# Antibody replacements on the helical face of a P-II protein

The binder, an antibody Fv, covers two helical stretches and their adjoining loops on a P-II family nitrogen regulator from Cupriavidus. All structures here are computed predictions, and each outcome is a calculated assessment of the interface, not a measurement.

Target: MKQIIAIIPPHRLESVETALHEAGHLPGFTWFRVRGHPRGTGPHHAFTGAEWNPDAHNQVAVMMFCADEDSDNIISALRLSAYTGNRHDGLIAVVNVESILRIRTGERGDAAV

Starting Fv: VH: QVQLVQSGAEVKKPGSSVKVSCKASGGDFILNAFSWVRQAPGQGLEWMGWIILFLESTNYAQKFQGRVIITADESSNTAYMELNSLKSEDTAVYYCAKGEDRSPYSPSILPLLLPAIWGQGTMVTVSS VL: DIVLTQTPLSLPVSLGDQASISCRSSQSLLNRYGKIYLHWYLQKPGQSPKLLIYKVSNRASGVPDRFSGSGSGTDFTLKISRVEAEDLGVYFCSQSVLFKSVTFGAGTKLELK

This is the structural model for those sequences.
């Protein structure tokens, strides 16, 4: 069982949602707005003047849980759909999940998703 | 419009190799799947494999595993297919095909991955 | 490996006839989230293949509405309501597994009686 968290450009959210539906079993996902502090491009990773644009800090976090065998397809779908080629395309983190439980049914592991 | 232009026809001897090129003009070269598909005279289409540069992903059909090498050069927008240890049965037209470019009006990634836009084909003749 | 079986292999018609071409998959093409990536191509004599229908029933750009696709699971059909001379050629069904592979059927030749 994996947790996948993707930080993506806000305008790519619709494409990301569509790609997640195309990648295979999708148990559902959550997204929420975040403000990021990306690594600066100036000396010692300091922000340049253009990097202090407030809109450049706005991102969307997309979070989901999936079976181990689904994670590679989900990561590939996220990369293709979120890509702009610009700075601040974000990142994808993958975390092992020790246990998961569906509140309504009590289902655990892959059955919970 | 995106177009694919392939290298010219080749005549080869059994046991040799061929490398066919496929140059894309414009488009999302790095994001698309570039497929190679062959058609023997009077026969159907055989998918040989593809490359997706952005994902660093290459997949081959089992029939061609070990004999085919698919590569691409982003700087020249050119995909390549090399087929080794040629036999007379490898006489065919070899097509490259790529996915469509991303559309601002279509959020799907599927068009990037289908063999939708095809090159003109390259005839490879293997004879003694 | 998925095998696509097309019937008939040859379909003689008169102009104006309705034509129906079948494609049968060796296993269900329904993916884990309910999508089916079955496609149809037309190869006219002396030309490269051209995408005609994607995802079972969606016409590609510029494809006339006399072409329709349908099916589910393992059985798929391409119909031509009124055959025109420009429709002659070989029709291939195709399936794709996202990020993994593509398979073609053997083809059905649509030809004049």

Binder residues carry H: for the heavy chain or L: for the light chain, numbered sequentially along each. Unprefixed residues belong to the target.

One helical stretch runs from R12 to A23 and includes the acidic E14 and E22. The other, from D70 to S81, presents A77 and L80, with Y83 in the loop beyond. CDR-H3 reaches both stretches, while CDR-H1 and CDR-H2 lie near L80 and Y83. The light chain meets the region around E22 and the second helix. Each candidate is compared with the parent sequence, the best design up to that point.

## Candidate 1: H:D28T, L:Y33N and L:G34R

The predicted effect of these replacements is positive, and all three enter the parent sequence. In CDR-L1, L:Y33 rests against G24 and H25, whereas the asparagine makes no lasting contact. H:28 and L:34 have no stable target contact before or after. The gain may be indirect, since H:L113 now meets L80 and L:K35 meets A23 and G24.

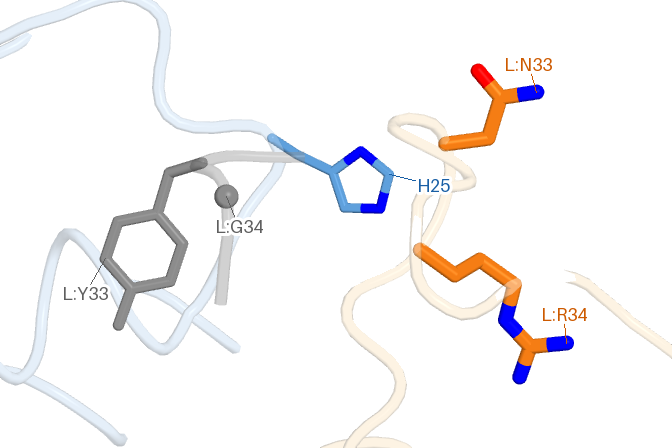
L:Y33N and L:G34R near H25, with the old binder overlaid on the new pose; old side chains are gray, new ones orange and target residues blue. Here and below, any dashes link polar atoms that lie close in one sampled model; some don't hold up in repeat predictions, and the text doesn't count them.

## Candidate 2: H:L55S and H:P107T

This pair is much less likely to bind, by the model, and is dropped. In the parent, H:L55 of CDR-H2 lies against S76, R79 and L80, and H:P107 of CDR-H3 against E14, S15 and T18. The candidate has no reliable pose to inspect. Serine plausibly covers too little of the leucine's patch, but either replacement could be responsible.

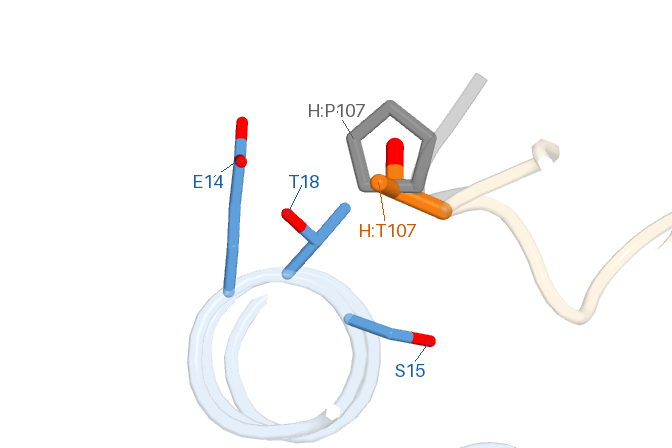
H:P107T beside E14, S15 and T18.

## Candidate 3: H:R102H and H:I109D

With these CDR-H3 replacements, the Fv is predicted to bind far more weakly, so the parent stays. H:R102 hydrogen-bonds to the backbone of L80 and Y83, despite the like charge of nearby R12. H:I109 sits among A19, A77, L80 and S81, with its backbone bonded to E22. The model cannot place the variant with confidence. Aspartate would be costly to bury in this largely nonpolar site, and histidine may lack arginine's reach.

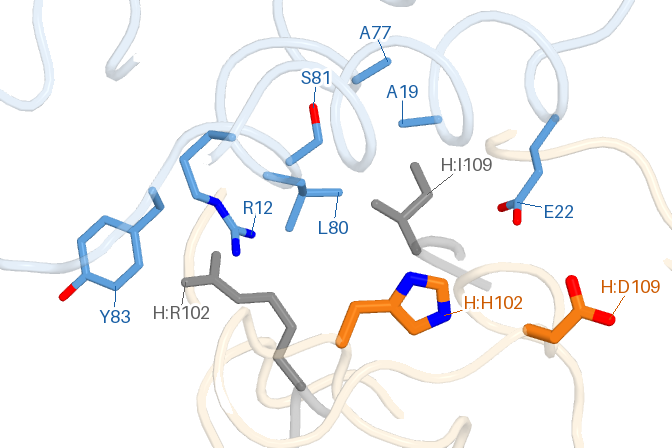
H:R102H and H:I109D with R12, A19, E22, A77, L80, S81 and Y83.

## Candidate 4: L:K35H and L:L98Q

The candidate is far inferior by the score and is set aside. The parent's L:K35 touches A23 and G24, and L:L98 in CDR-L3 also leans on A23. No dependable pose emerges. Glutamine may be a poor partner for alanine's methyl group, though its effect cannot be separated from the histidine's.

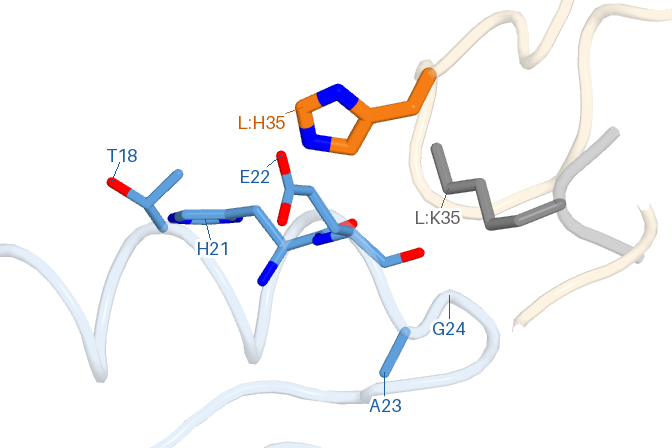
L:K35H overlaid on the earlier design's pose, near T18, H21, E22, A23 and G24.

## Candidate 5: H:L31Y and L:L98F

Here the predicted effect is negative, and neither replacement is kept. At H:31 in CDR-H1, tyrosine retains the leucine's contact with Y83, reaches L80 and hydrogen-bonds to its backbone. L:F98 leaves A23 for L80. The pose shifts: H:P104 gains a backbone bond to R12, but H:R102 loses its bond to Y83, H:L113 leaves L80 and L:K35 leaves A23. The larger rings seem to displace more than they add.

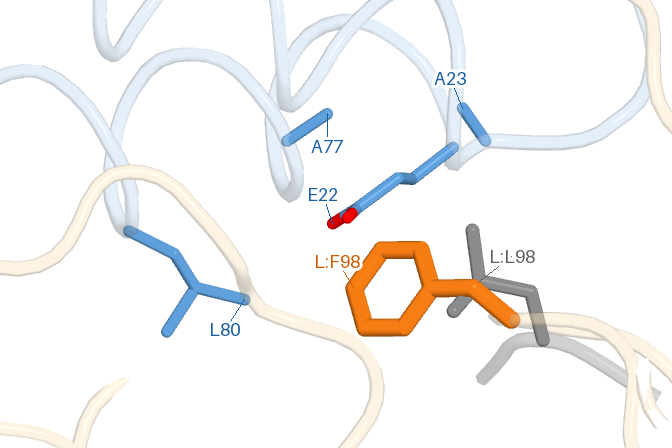
L:L98F with E22, A23, A77 and L80.

## Candidate 6: H:P107R and L:Y37F

This Fv is predicted to bind more tightly and becomes the parent sequence. H:R107 keeps the proline's contacts with E14, S15 and T18 and adds a salt bridge to E14. L:F37 gives up the tyrosine's hydrogen bond to the E22 backbone but rests against that residue, while H:L55 loses touch with R79. Pairing a positive charge with E14 is a plausible source of the gain, though it is not tested alone.

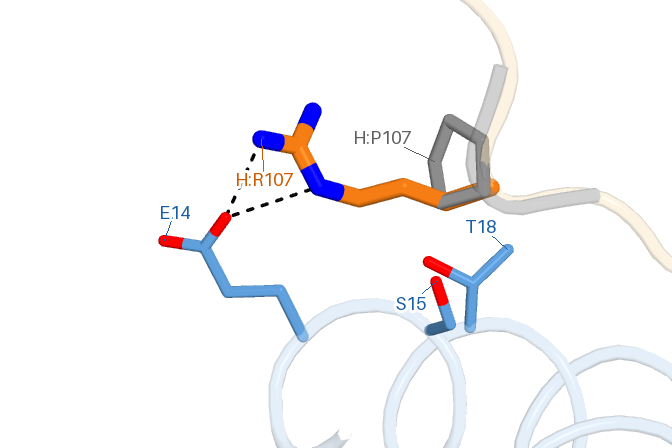
H:P107R alongside E14, S15 and T18.

## Candidate 7: L:K35Q and L:F99G

By the model, the pair is much less likely to bind, and the parent is retained. L:F99 in CDR-L3 spreads across N73, S76, A77 and L80, and glycine holds none of that surface. L:Q35 only grazes H21 and E22, in place of the lysine's A23 and G24. Other contacts rearrange, with H:L112 arriving at L80 as H:F54 leaves it. Removal of the broad aromatic ring is the likeliest cost.

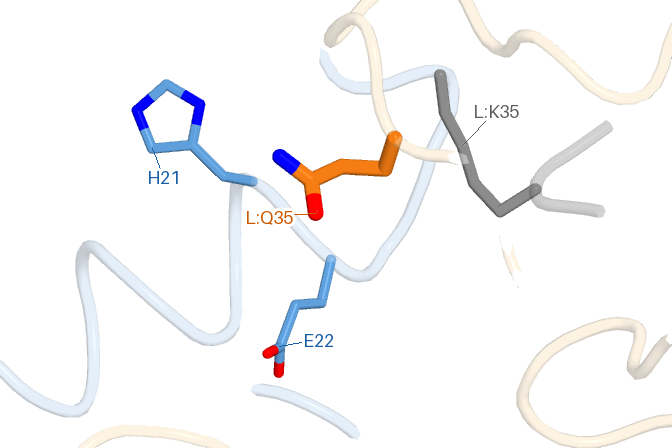
L:K35Q near H21 and E22, with the old binder superimposed on the new pose.

## Candidate 8: L:R32M and L:K35Y

The predicted effect is about neutral, leaving the parent in place. Methionine loses the contact of L:R32 with L26, which L:R34 takes over. L:Y35 brushes E22, A23, G24 and N73, where lysine sits more firmly against A23 and G24. This edge of CDR-L1 appears able to absorb some change.

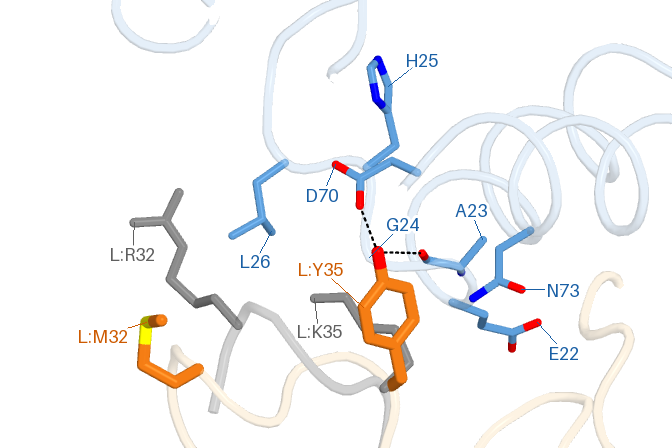
L:K35Y and L:R32M with E22, A23, G24, H25, L26, D70 and N73.

## Candidate 9: H:R107L, L:F37I and L:S96H

Together these are inferior by the score and go no further. H:L107 still covers E14, S15 and T18 but cannot form the salt bridge. L:I37 hardly reaches E22, and L:96 stays out of steady contact. L:L98 gains E22, while H:R102 leaves R12 and L:K35 leaves A23 and G24. The result fits a preference for a polar partner to E14, although the looser light-chain fit may also matter.

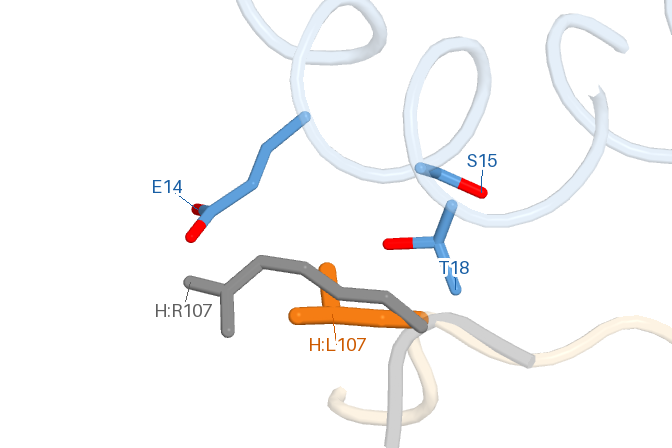
H:R107L next to E14, S15 and T18.

## Candidate 10: H:S108F, L:L98T and L:F99L

Predicted binding is far weaker, and the set is discarded. In the parent, H:S108 hydrogen-bonds to E22, L:L98 touches A23 and L:F99 covers the second helix. The replacements remove the serine's hydroxyl and shrink both CDR-L3 side chains. With no trustworthy pose, the contacts cannot show which matters most.

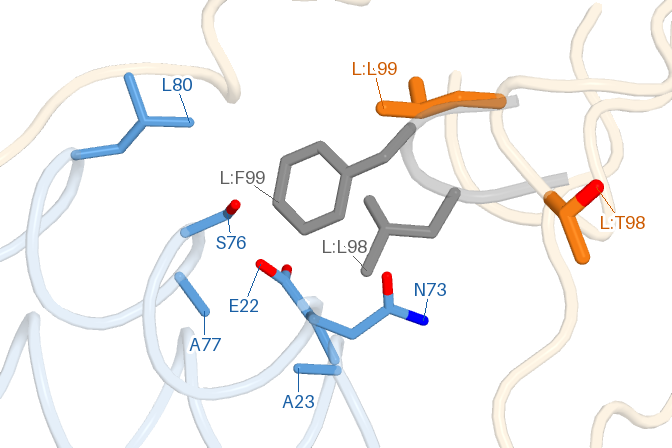
L:F99L and L:L98T superimposed on the earlier design's pose, with E22, A23, N73, S76, A77 and L80.

## Candidate 11: H:L31P and H:S108G

The model finds this candidate less likely to bind, so the parent stands. H:P31 keeps the contact with Y83 and adds L80. H:G108 exchanges the serine's hydrogen bond to E22 for a backbone bond to S15. H:R102 also loses its bond to Y83, as it does in the candidate with H:L31Y, and H:R107 leaves S15. The new contacts apparently do not repay those losses.

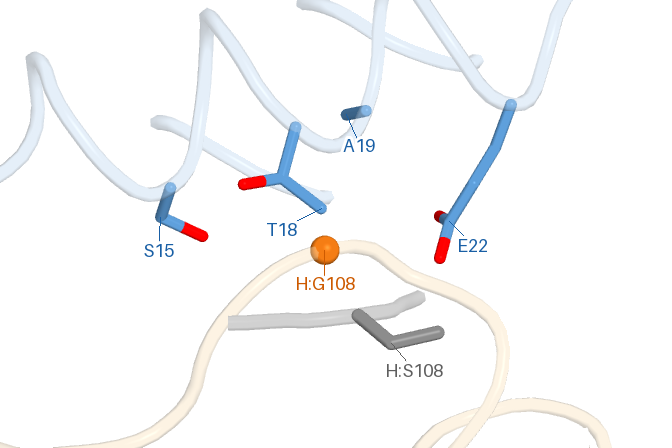
H:S108G among S15, T18, A19 and E22.

## Candidate 12: H:F54L and H:R107H

This pair is superior by the score, and both replacements join the parent sequence. H:L54 preserves the phenylalanine's backbone bond to R79 and its contacts with R79, L80 and Y83. H:H107 trades the salt bridge for hydrogen bonds to E14 and S15, while still touching T18. Nearby, H:I30 gains Y83 and H:L55 regains R79. The smaller leucine may let its neighbors settle closer, and H:107 seems not to need a full charge if it can hydrogen-bond.

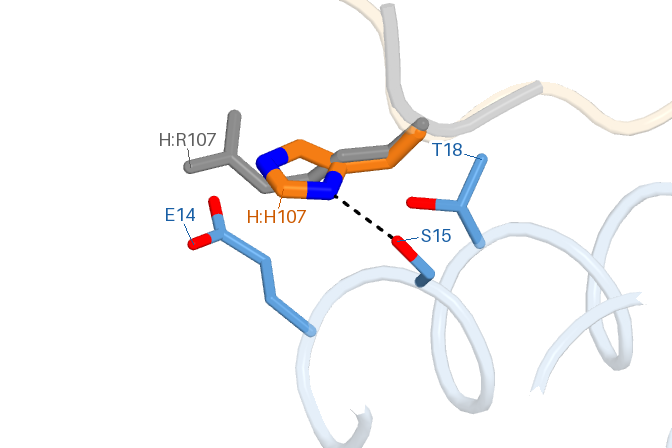
H:R107H with E14, S15 and T18.

## Candidate 13: H:R102T and H:I109N

The predicted effect is strongly negative, and the parent is unchanged. Threonine loses the arginine's bonds to the L80 and Y83 backbone, and asparagine loses the isoleucine's hold between the helices. Neither contacts the target steadily. In the shifted pose, H:S103 and H:P104 bond to R12 through their backbones, but H:H107 leaves S15 and T18. As in candidate 3, both positions change together, so their apparent anchoring roles cannot be ranked.

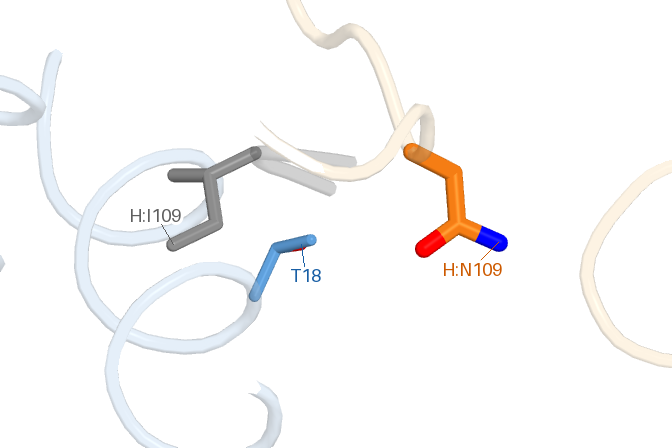
H:I109N near T18, with the old binder overlaid on the new pose.

## Candidate 14: L:R32K and L:F99Y

The Fv is predicted to bind more weakly, and these replacements are not adopted. L:R32 has no stable contact in this parent, whereas lysine makes a backbone hydrogen bond to H25. L:Y99 bonds to the backbone of N73 and A77, but loses the phenylalanine's close packing with A77. The added bonds do not explain the decline. One possibility is that burying a hydroxyl here costs more than it returns.

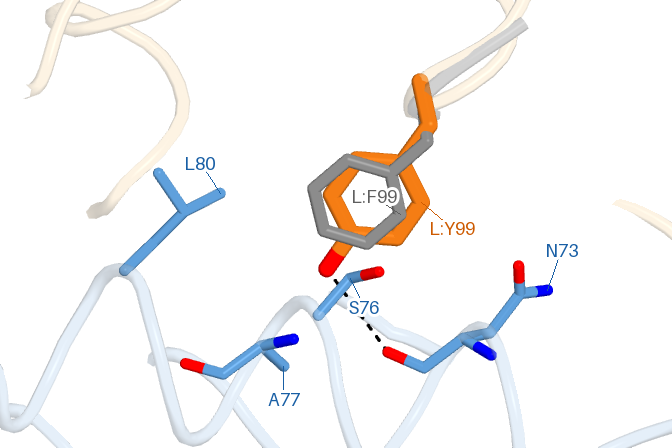
L:F99Y against N73, S76, A77 and L80.

## Candidate 15: H:L55G, L:K55L and L:F99M

This combination is far inferior by the score and is not carried forward. H:G55 only skims S76, losing R79 and L80. In CDR-L2, leucine removes the salt bridge between L:K55 and E22. L:M99 keeps N73, S76 and A77 but misses L80. Reduced coverage of L80 and the lost charge pair could each contribute.

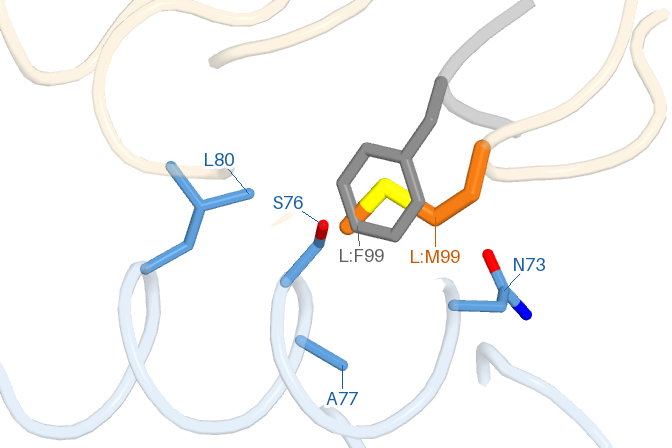
L:F99M beside N73, S76, A77 and L80.

## Candidate 16: H:S108F and L:F99L

By the model, this candidate is much less likely to bind, and it is dropped. H:F108 lies against T18 and E22 without the serine's hydrogen bond. L:L99 reaches N73 and S76 but no longer A77 or L80. H:L110 gains a backbone bond to E22, yet H:H107 loses its bond to E14 and L:F37 leaves E22. Both replacements are hydrophobic, which suggests that shape and polar pairing matter more than added nonpolar bulk.

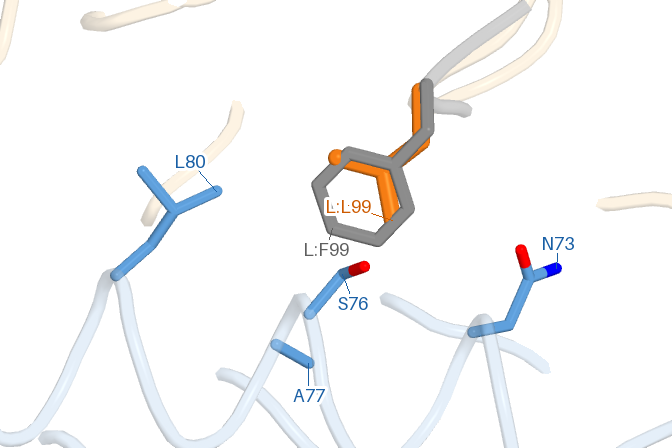
L:F99L with N73, S76, A77 and L80.

## The resulting design and what the target favors

Candidate 12 is the best overall. It has a confidently predicted interface and is far superior to the starting Fv by the score. Relative to the start, it carries H:D28T, H:F54L, H:P107H, L:Y33N, L:G34R and L:Y37F.

Final Fv: VH: QVQLVQSGAEVKKPGSSVKVSCKASGGTFILNAFSWVRQAPGQGLEWMGWIILLLESTNYAQKFQGRVIITADESSNTAYMELNSLKSEDTAVYYCAKGEDRSPYSHSILPLLLPAIWGQGTMVTVSS VL: DIVLTQTPLSLPVSLGDQASISCRSSQSLLNRNRKIFLHWYLQKPGQSPKLLIYKVSNRASGVPDRFSGSGSGTDFTLKISRVEAEDLGVYFCSQSVLFKSVTFGAGTKLELK

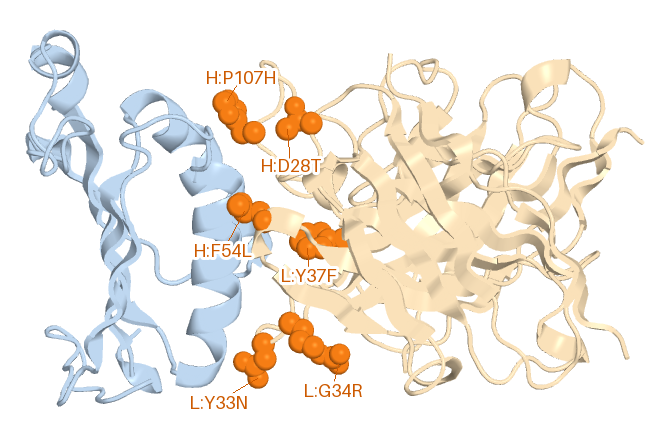
The whole final complex, with the target pale blue, the binder pale orange and side chains that differ from the start as orange spheres.

Every candidate combines replacements, so preferences at single positions remain inferences. The predictions favor nonpolar coverage of A77, L80 and Y83: isoleucine at H:109 between the helices, phenylalanine at L:99, and leucines at H:31, H:54 and H:55. Leucine at L:98 suits neighboring A23, and arginine at H:102 reaches the backbone of L80 and Y83.

Along the acidic helix, the predictions favor polar partners: histidine or arginine at H:107 for E14, and serine at H:108 and lysine at L:55 for E22. The CDR-L1 edge around L:32 to L:34 appears more tolerant.

The changes to avoid, by the model, are polar residues at H:109 combined with shorter ones at H:102, small residues at H:55, loss of the H:108 hydroxyl, and substitutes for L:F99, where even tyrosine appears in an inferior candidate. An added contact seems to help only when the existing fit across both helices survives.